The target was a bacterial PadR family transcription regulator.

Target sequence: MDTKNDKWHTQLRKGTFELAILLLLKNDAMYGYQITKKLQEDSSFPIADGSIYPILRRMSANGWIGSFKEEHEGRSRKYYYLTDAGKEISEDRWNEFLTVYSFLNNLQAGGE

Starting minibinder sequence: SSSVYDEMENLKKEVVEIKKKAKGELKLKFEDLIDFIDDVLGDFRDPKPLSKEEKKELYDVAKDLYERYLKAWKKEN

In silico complex, binder last:
């Protein structure tokens, strides 16, 4: 870990990754590497290969996502989906994000 | 003449054995690594497979994570 990283980068990344994952799972179940590749398509979410799994573990422990295994040719992969609680928290977190964004955007715009 | 697929399978076997001995947060990290390896191995075979270069890069990532977790485990034991 680079000892020069400050808490801002870490805190923003943690909150935005979880929300991004919730939003990706609204429509389909996805496996961890699939989620990783999707986040990597948008440079706003620079996630390293292999680093999403602790995040998914925490979200599962919170009850926001569930999982099931799908077998294909003797290989098992864990797919994640939103629980009912996950659907509710996704909507709440998105609305909270919009509130924070609107406030900050007004400040950044600075009295036109 | 081992393929990158075979190397990843062998790595998974090592991770599984160390996971059985690990406890607490380290055991969870080894489980996370197993999930990553399983995801990637699935993509080695499926339609639109990863390039040889991509497969090697993913193996190197998995190996680096394993070595870091193993080092942490050895410090606890």
């Amino acid at each position: 870990m680079d000892t020069k990283n400050d808490k801002w980068h870490t805190q923003l990344r943690k909150g935005t990754f979880e929300l991004a994952i919730l939003l990706l799972l609204k429509n389909d179940a996805m496996y961890g590497y699939q989620i990783t590749k999707k986040l990597q398509e948008d440079s706003s979410f620079p996630i390293a290969d292999g680093s999403i799994y602790p995040i998914l573990r925490r979200m599962s422990a919170n009850g926001w996502i569930g999982s099931f295994k799908e077998e294909h040719e003797g290989r098992s992969r864990k797919y994640y989906y939103l629980t009912d609680a996950g659907k509710e928290i996704s909507e709440d977190r998105w609305n909270e994000f919009l509130t924070v964004y609107s406030f900050l955007n007004n400040l950044q715009a600075g009295g036109e | 003449s081992s393929s990158v697929y075979d190397e990843m399978e062998n790595l998974k076997k090592e991770v599984v054995e160390i996971k059985k001995k690990a406890k607490g947060e380290l055991k969870l990290k080894f489980e996370d690594l197993i999930d990553f390896i399983d995801d990637v191995l699935g993509d080695f075979r499926d339609p639109k497979p990863l390039s040889k270069e991509e497969k090697k890069e993913l193996y190197d990532v998995a190996k680096d994570l394993y070595e870091r977790y193993l080092k942490a485990w050895k410090k606890e034991n």

Every structure and binding outcome described here was computed rather than measured.

Round 1 applied p.Glu25Tyr + p.Leu28Trp + p.Asp32Met + p.Asp43Leu to the template, meaning the best design so far, initially the starting sequence. Binder Glu25, Leu28 and Asp32 had engaged target Arg57, while Asp43 had contacted target Tyr31, Tyr33 and Arg77. The variant was flagged as probably far looser than the template. No reliable binding pose emerged, perhaps because three acidic partners of target arginines disappeared together.

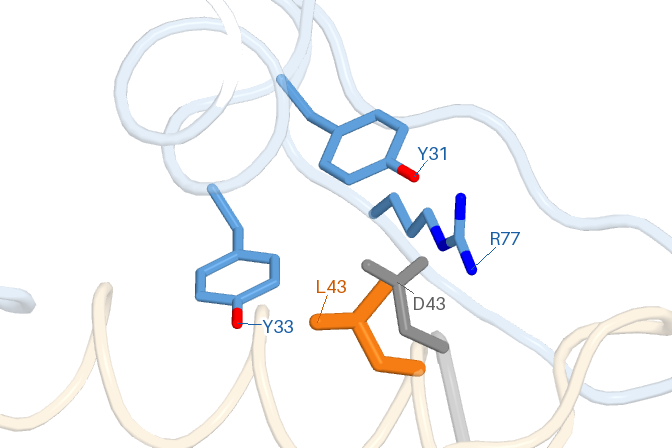
The p.Asp43Leu swap, with the old side chain gray, the new one orange, and target Tyr31, Tyr33 and Arg77 blue. Only one of the repeated predictions is pictured each time, with dashes for its possible hydrogen bonds; the discussion ignores those that don't recur across predictions.

Round 2 tested p.Lys12Arg + p.Leu28Asn + p.Asp39His + p.Ser51Thr. Binder Asp39 had hydrogen-bonded to target Tyr53 and the backbone of target Gly32 and Tyr33. Binder Lys12 had lain near target Arg75 and Leu28 against target Arg57, while Ser51 had no lasting contact. The predicted outcome was a large loss of affinity. The binder could not be placed with confidence, possibly because histidine could not reproduce the hydrogen bonds of a compact carboxylate.

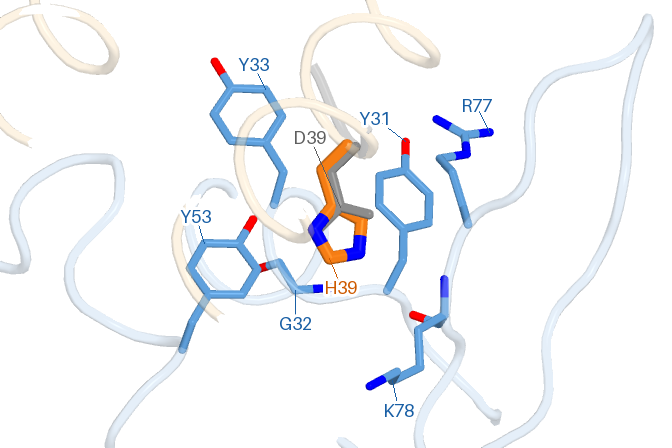
The p.Asp39His swap, overlaid on the template pose beside target Gly32, Tyr33 and Tyr53.

Round 3 introduced p.Asp35Trp + p.Leu41Gln. Binder Asp35 had rested against target Tyr53 and formed a salt bridge with target Lys78, and Leu41 had touched target Arg75. With these swaps in place, the binder was predicted to underperform the template by a wide margin. Its pose was uncertain, but trading a charge pair for a bulky indole was a plausible cause.

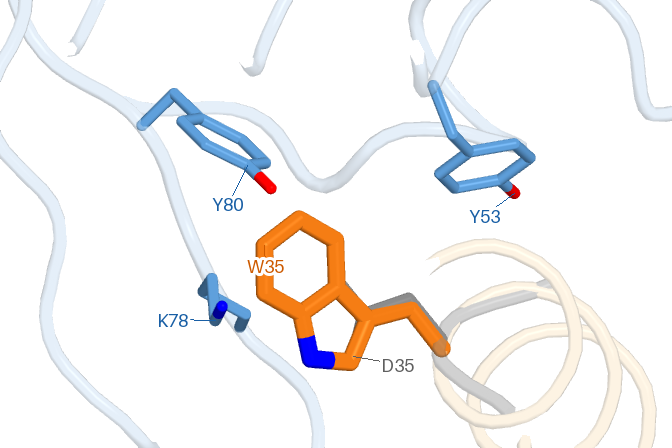
The p.Asp35Trp swap, overlaid on the template pose beside target Tyr53, Lys78 and Tyr80.

Round 4 combined p.Asp32Tyr + p.Asp39Trp + p.Asp46Gln + p.Leu58Asn. Besides the hydrogen-bonding Asp39, this replaced binder Asp32, which had contacted target Tyr53, Pro54 and Arg57, and Leu58, which had lain against target Tyr33 and Asp49. Binder Asp46 had only grazed target His72. The variant was expected to bind far more weakly than the template. No dependable pose was found, and both polar and nonpolar contacts may have suffered.

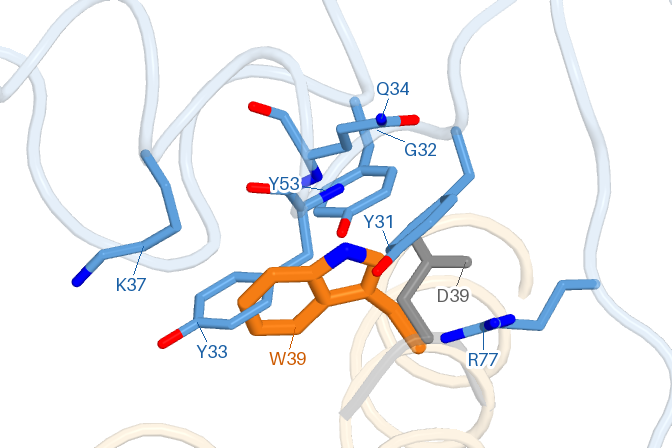
The p.Asp39Trp swap, overlaid on the template pose beside target Tyr31, Tyr33 and Tyr53.

Round 5 made p.Phe36Tyr + p.Asp38Gln + p.Asp39Phe + p.Asp43Tyr along helix 2. Binder Phe36 had sat among target Tyr33, Asp49, Gly50 and Tyr53, while Asp38 and Asp43, either side of Asp39, had paired with target Arg75 and Arg77. Once these swaps were made, modelled binding became much looser. The binder had no convincing placement, which suggested that aromatic rings could not stand in for this acidic stretch.

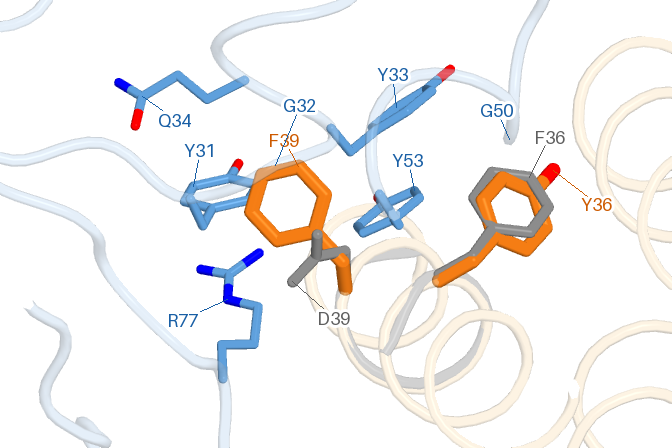
The p.Phe36Tyr + p.Asp39Phe swaps, overlaid on the template pose beside target Tyr33, Gly50 and Tyr53.

Round 6 tested p.Asp43Tyr + p.Leu58Arg. Binder Asp43 had hydrogen-bonded to target Tyr31 and paired with target Arg77, and Leu58 had touched target Tyr33 and Asp49. The variant was flagged as probably looser than the template. The new tyrosine retained only packing against target Tyr33. The arginine hydrogen-bonded to that residue and paired with target Asp49, but approached the positive target Lys37. That repulsion and the lost aspartate bonds probably outweighed the gains.

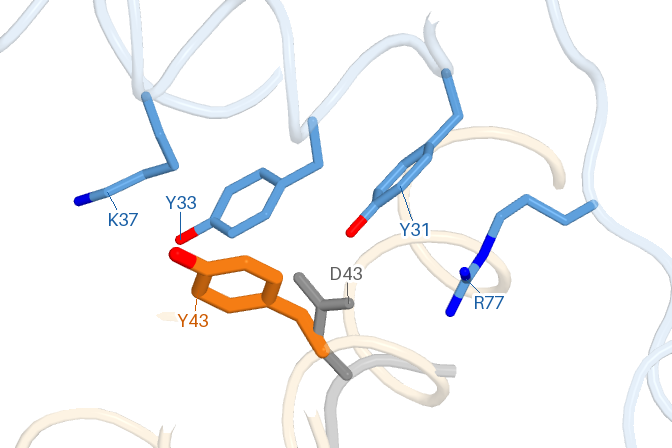
The p.Asp43Tyr swap with target Tyr31, Tyr33, Lys37 and Arg77.

Round 7 introduced p.Asp35Ile + p.Asp39Trp, replacing the partners of target Lys78 and of the target backbone at Gly32 and Tyr33. The predicted outcome was a loss of affinity. The binder adopted a different pose, with its Trp39 against target Tyr53, Pro54 and Arg57 and its Ile35 lacking a stable contact. The shift suggested that the aspartates had helped position helix 2.

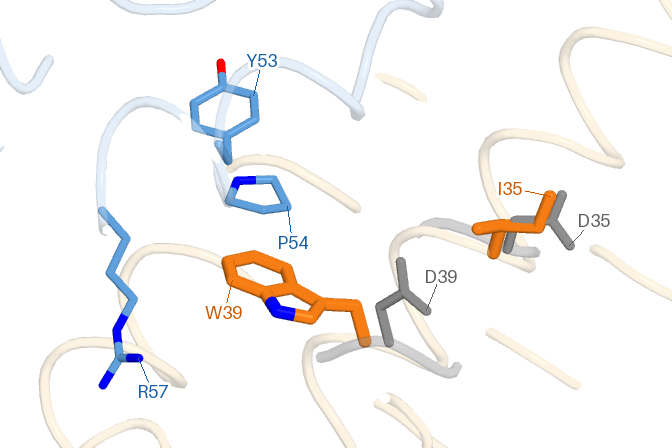
The p.Asp35Ile + p.Asp39Trp swaps with target Tyr53, Pro54 and Arg57, the template overlaid on the variant's pose.

Round 8 paired p.Asp39Gln + p.Gly42Asp. Binder Asp39 had nestled among target Tyr31, Tyr33, Tyr53 and Arg77, whereas Gly42 had merely brushed that arginine. With these swaps in place, the binder was predicted to fall far short of the template. No trustworthy pose resulted. An acid one helical turn away apparently could not compensate for a longer, neutral side chain at position 39.

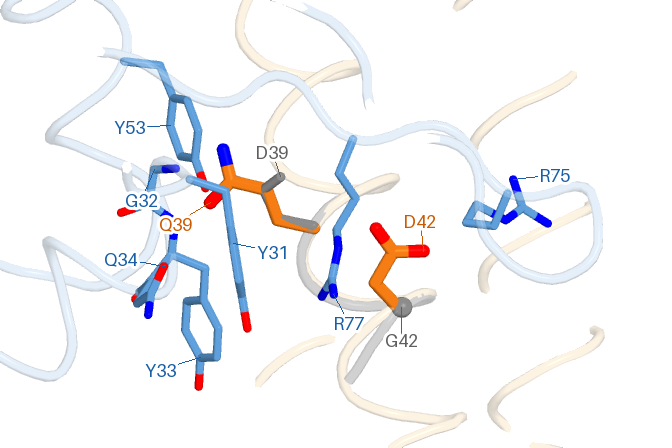
The p.Asp39Gln + p.Gly42Asp swaps, overlaid on the template pose beside target Tyr31, Tyr33 and Arg77.

Round 9 tested p.Asp38Glu + p.Asp39Tyr, altering the binder's salt bridge to target Arg75 and its hydrogen bonds to target Gly32, Tyr33 and Tyr53. The variant was expected to bind much more weakly than the template, and its position was unresolved. Because glutamate preserved the charge at position 38, the tyrosine was the likelier cause, although neither swap was tested alone.

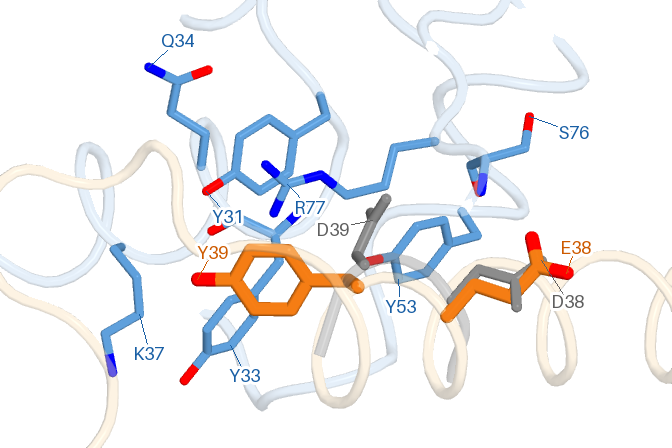
The p.Asp38Glu + p.Asp39Tyr swaps, overlaid on the template pose beside target Tyr33, Ser76 and Arg77.

Round 10 combined p.Glu25Tyr + p.Asp35Tyr + p.Asp38Tyr + p.Asp43Trp. The original acids had paired with target Arg57, Lys78, Arg75 and Arg77, respectively. Once they were replaced, predicted binding was far looser, and no credible pose remained. Binder Asp39 was intact, so it seemed insufficient without the surrounding salt bridges, though added bulk could also have interfered.

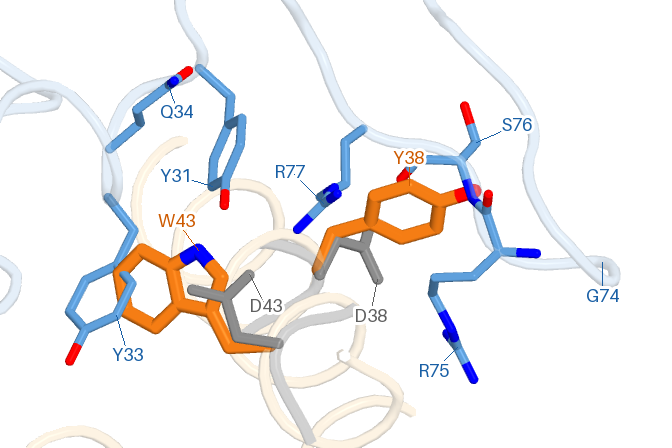
The p.Asp38Tyr + p.Asp43Trp swaps, overlaid on the template pose beside target Tyr31, Arg75 and Arg77.

Round 11 introduced p.Leu28Asn + p.Lys52Glu + p.Asp60Asn + p.Leu65Lys. Binder Leu28 had lain against target Arg57 and Leu65 had skimmed target Gly50, while Lys52 and Asp60 had no persistent target contact. The variant was flagged as probably tighter than the template, and replaced it. Binder Asn28 still touched target Arg57, and Lys65 now packed against target Gly50. The other two positions stayed off the interface, and binder Asp38 lost its salt bridge to target Arg75. A lysine may have suited the loop bearing target Asp49, but no salt bridge appeared there and no single swap could be credited.

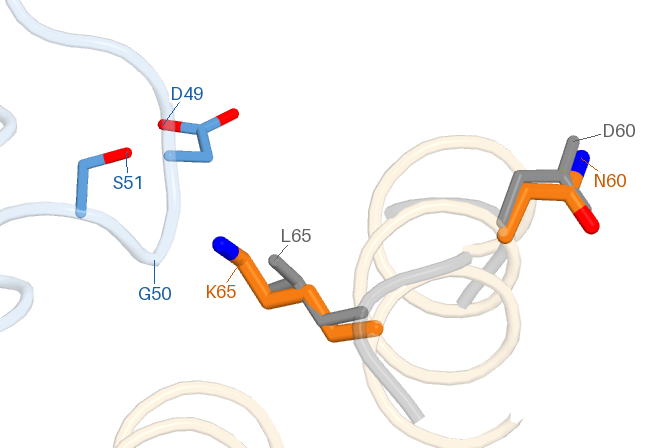
The p.Asp60Asn + p.Leu65Lys swaps with target Asp49, Gly50 and Ser51.

Round 12 applied p.Asn28Asp + p.Ser51Thr to the new template, in which binder Asn28 touched target Arg57 and binder Ser51 had no steady partner. The predicted outcome was a loss of affinity. Binder Asp28 gained a salt bridge and a backbone hydrogen bond to target Arg57, but Glu25 lost its own bridge to that arginine, and Asp43 lost its packing against target Tyr33. The new acid may have competed for an already engaged charge.

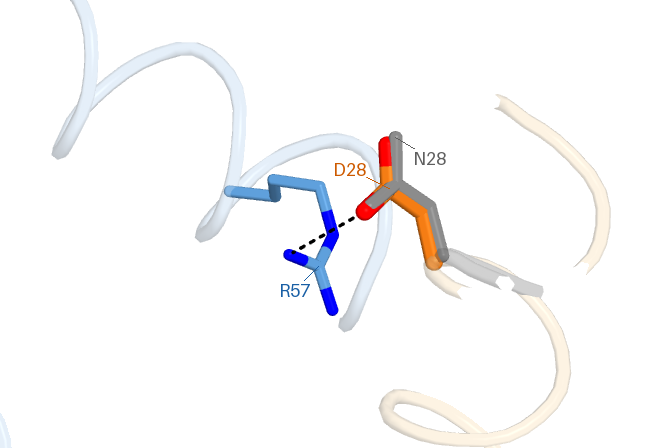
The p.Asn28Asp swap with target Arg57.

Round 13 tested p.Glu9Met + p.Asn28Glu + p.Asp35Tyr + p.Asp39Tyr. The old residues had engaged target Arg75, Arg57, Lys78 and the backbone at Gly32 and Tyr33, respectively. With these swaps in place, the binder was predicted to underperform the template greatly. It could not be positioned reliably, consistent with earlier rounds that put aromatic rings at binder positions 35 or 39.

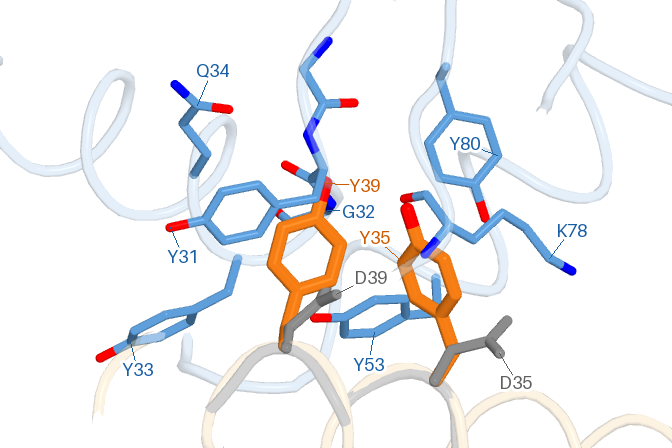
The p.Asp35Tyr + p.Asp39Tyr swaps, overlaid on the template pose beside target Tyr33, Tyr53 and Lys78.

Round 14 made p.Asp35Leu + p.Phe36His. Binder Asp35 had paired with target Lys78, and Phe36 had contacted target Tyr33, Asp49, Gly50 and Tyr53. The variant was expected to bind more weakly than the template. Both new residues kept the same neighbours, but leucine could form no salt bridge and histidine offered a smaller, more polar ring, either of which might explain the loss. Elsewhere, binder Asp38 regained target Arg75, while Glu25 lost its bridge to target Arg57 and Leu58 its packing against target Asp49.

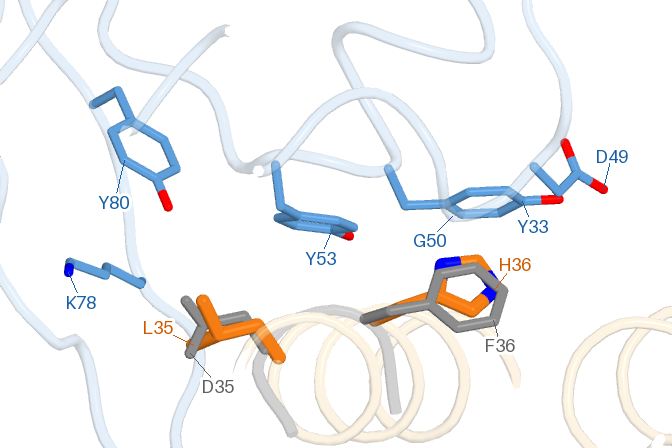
The p.Asp35Leu + p.Phe36His swaps with target Tyr33, Asp49, Tyr53 and Lys78.

Round 15 combined p.Tyr5Phe + p.Glu9Ser + p.Asp38Ala + p.Asp39Glu. Binder Tyr5 and Glu9 had held target Arg75 through a hydrogen bond and a salt bridge, Asp38 had grazed the same strand, and Asp39 had bonded to target Gly32, Tyr33 and Tyr53. Once these swaps were made, computed binding was far looser, with no well-defined pose. Glutamate may have been too long for position 39 despite keeping the charge, but releasing target Arg75 was equally plausible as a cause.

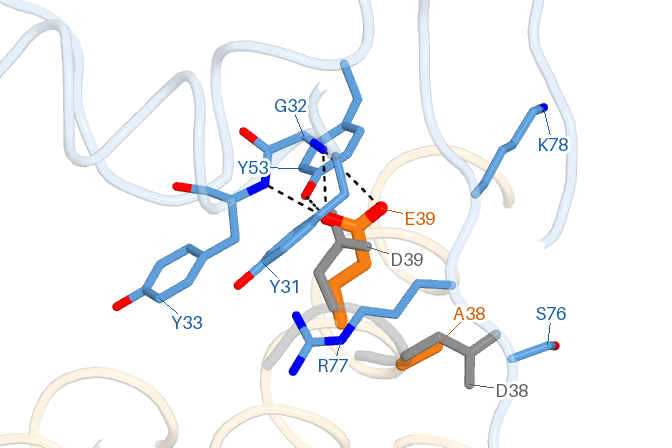
The p.Asp38Ala + p.Asp39Glu swaps, overlaid on the template pose beside target Tyr33, Tyr53 and Arg77.

Round 16 introduced p.Pro49Lys + p.Glu57Arg, in a binder loop and helix 3, where neither old residue had consistently touched the target. The variant was flagged as probably tighter, and became the template. Binder Arg57 formed a salt bridge with target Asp49, while binder Lys49 approached the similarly charged target Arg77 and binder Asp43 stopped packing against target Tyr33. The charge reversal facing target Asp49 was the likeliest benefit, although removing proline could also have relaxed the loop.

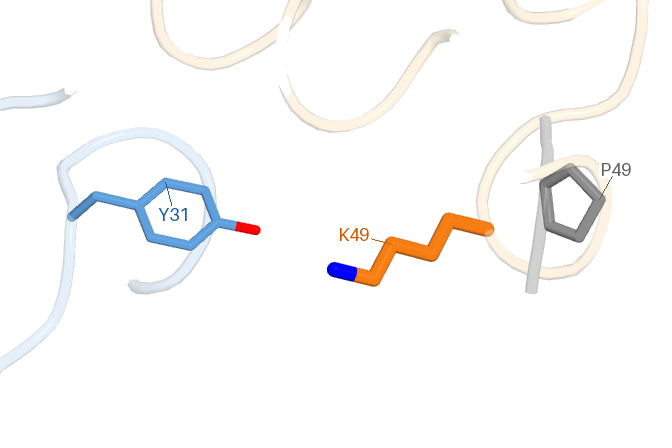
The p.Pro49Lys swap with target Tyr31.

Round 17 tested p.Ser2Leu + p.Glu53Ala, at two binder positions without lasting target contacts. The predicted outcome was essentially no change in affinity, and the template was kept. Neither new side chain engaged the target, which probably explained the result.

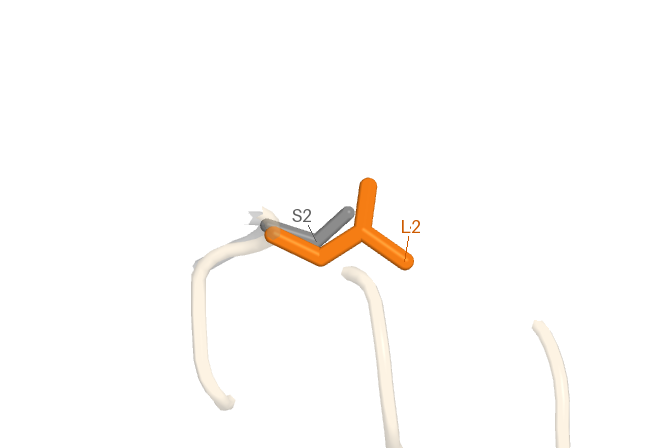
The p.Ser2Leu swap, with no target residue close enough to draw.

The best design came from round 16 and carried p.Leu28Asn + p.Pro49Lys + p.Lys52Glu + p.Glu57Arg + p.Asp60Asn + p.Leu65Lys. Its interface was modelled with confidence, and its predicted binding was far better than that of the starting design.

Final sequence: SSSVYDEMENLKKEVVEIKKKAKGELKNKFEDLIDFIDDVLGDFRDPKKLSEEEKKRLYNVAKDKYERYLKAWKKEN

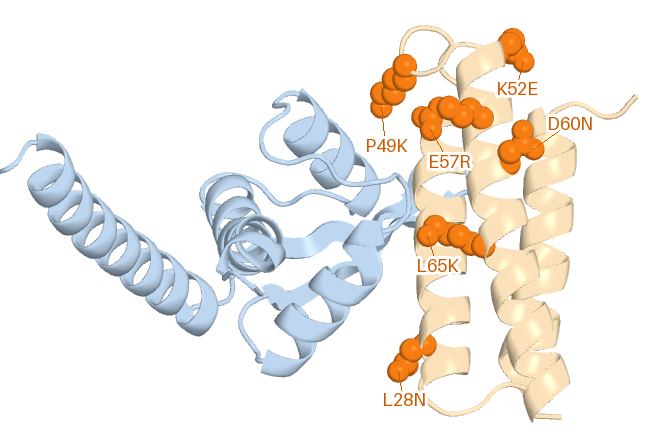
The final complex, with the target pale blue, the binder pale orange, and side chains that differ from the start as orange spheres.

Overall, the predictions favored an acidic helix 2 centred on binder Asp39, whose short carboxylate hydrogen-bonded to target Tyr53 and the backbone of target Gly32 and Tyr33. Every variant replacing it fared worse, although each also carried other swaps. Around it, binder Glu25 and Asp32 paired with target Arg57, Asp35 with target Lys78, Asp38 with target Arg75, and Asp43 with target Arg77. Binder Tyr5 and Glu9 also held target Arg75, while binder Phe36, supported by Val40, Leu41, Leu58 and Val61, supplied nonpolar packing.

Facing the target loop at Asp49 and Gly50, the favored designs carried long, positive side chains on helix 3, namely binder Arg57 and Lys65, though neither was tested alone. The predictions argued against exchanging the interface acids for aromatic or aliphatic residues, and suggested avoiding a further acid beside target Arg57 or a positive charge near target Lys37.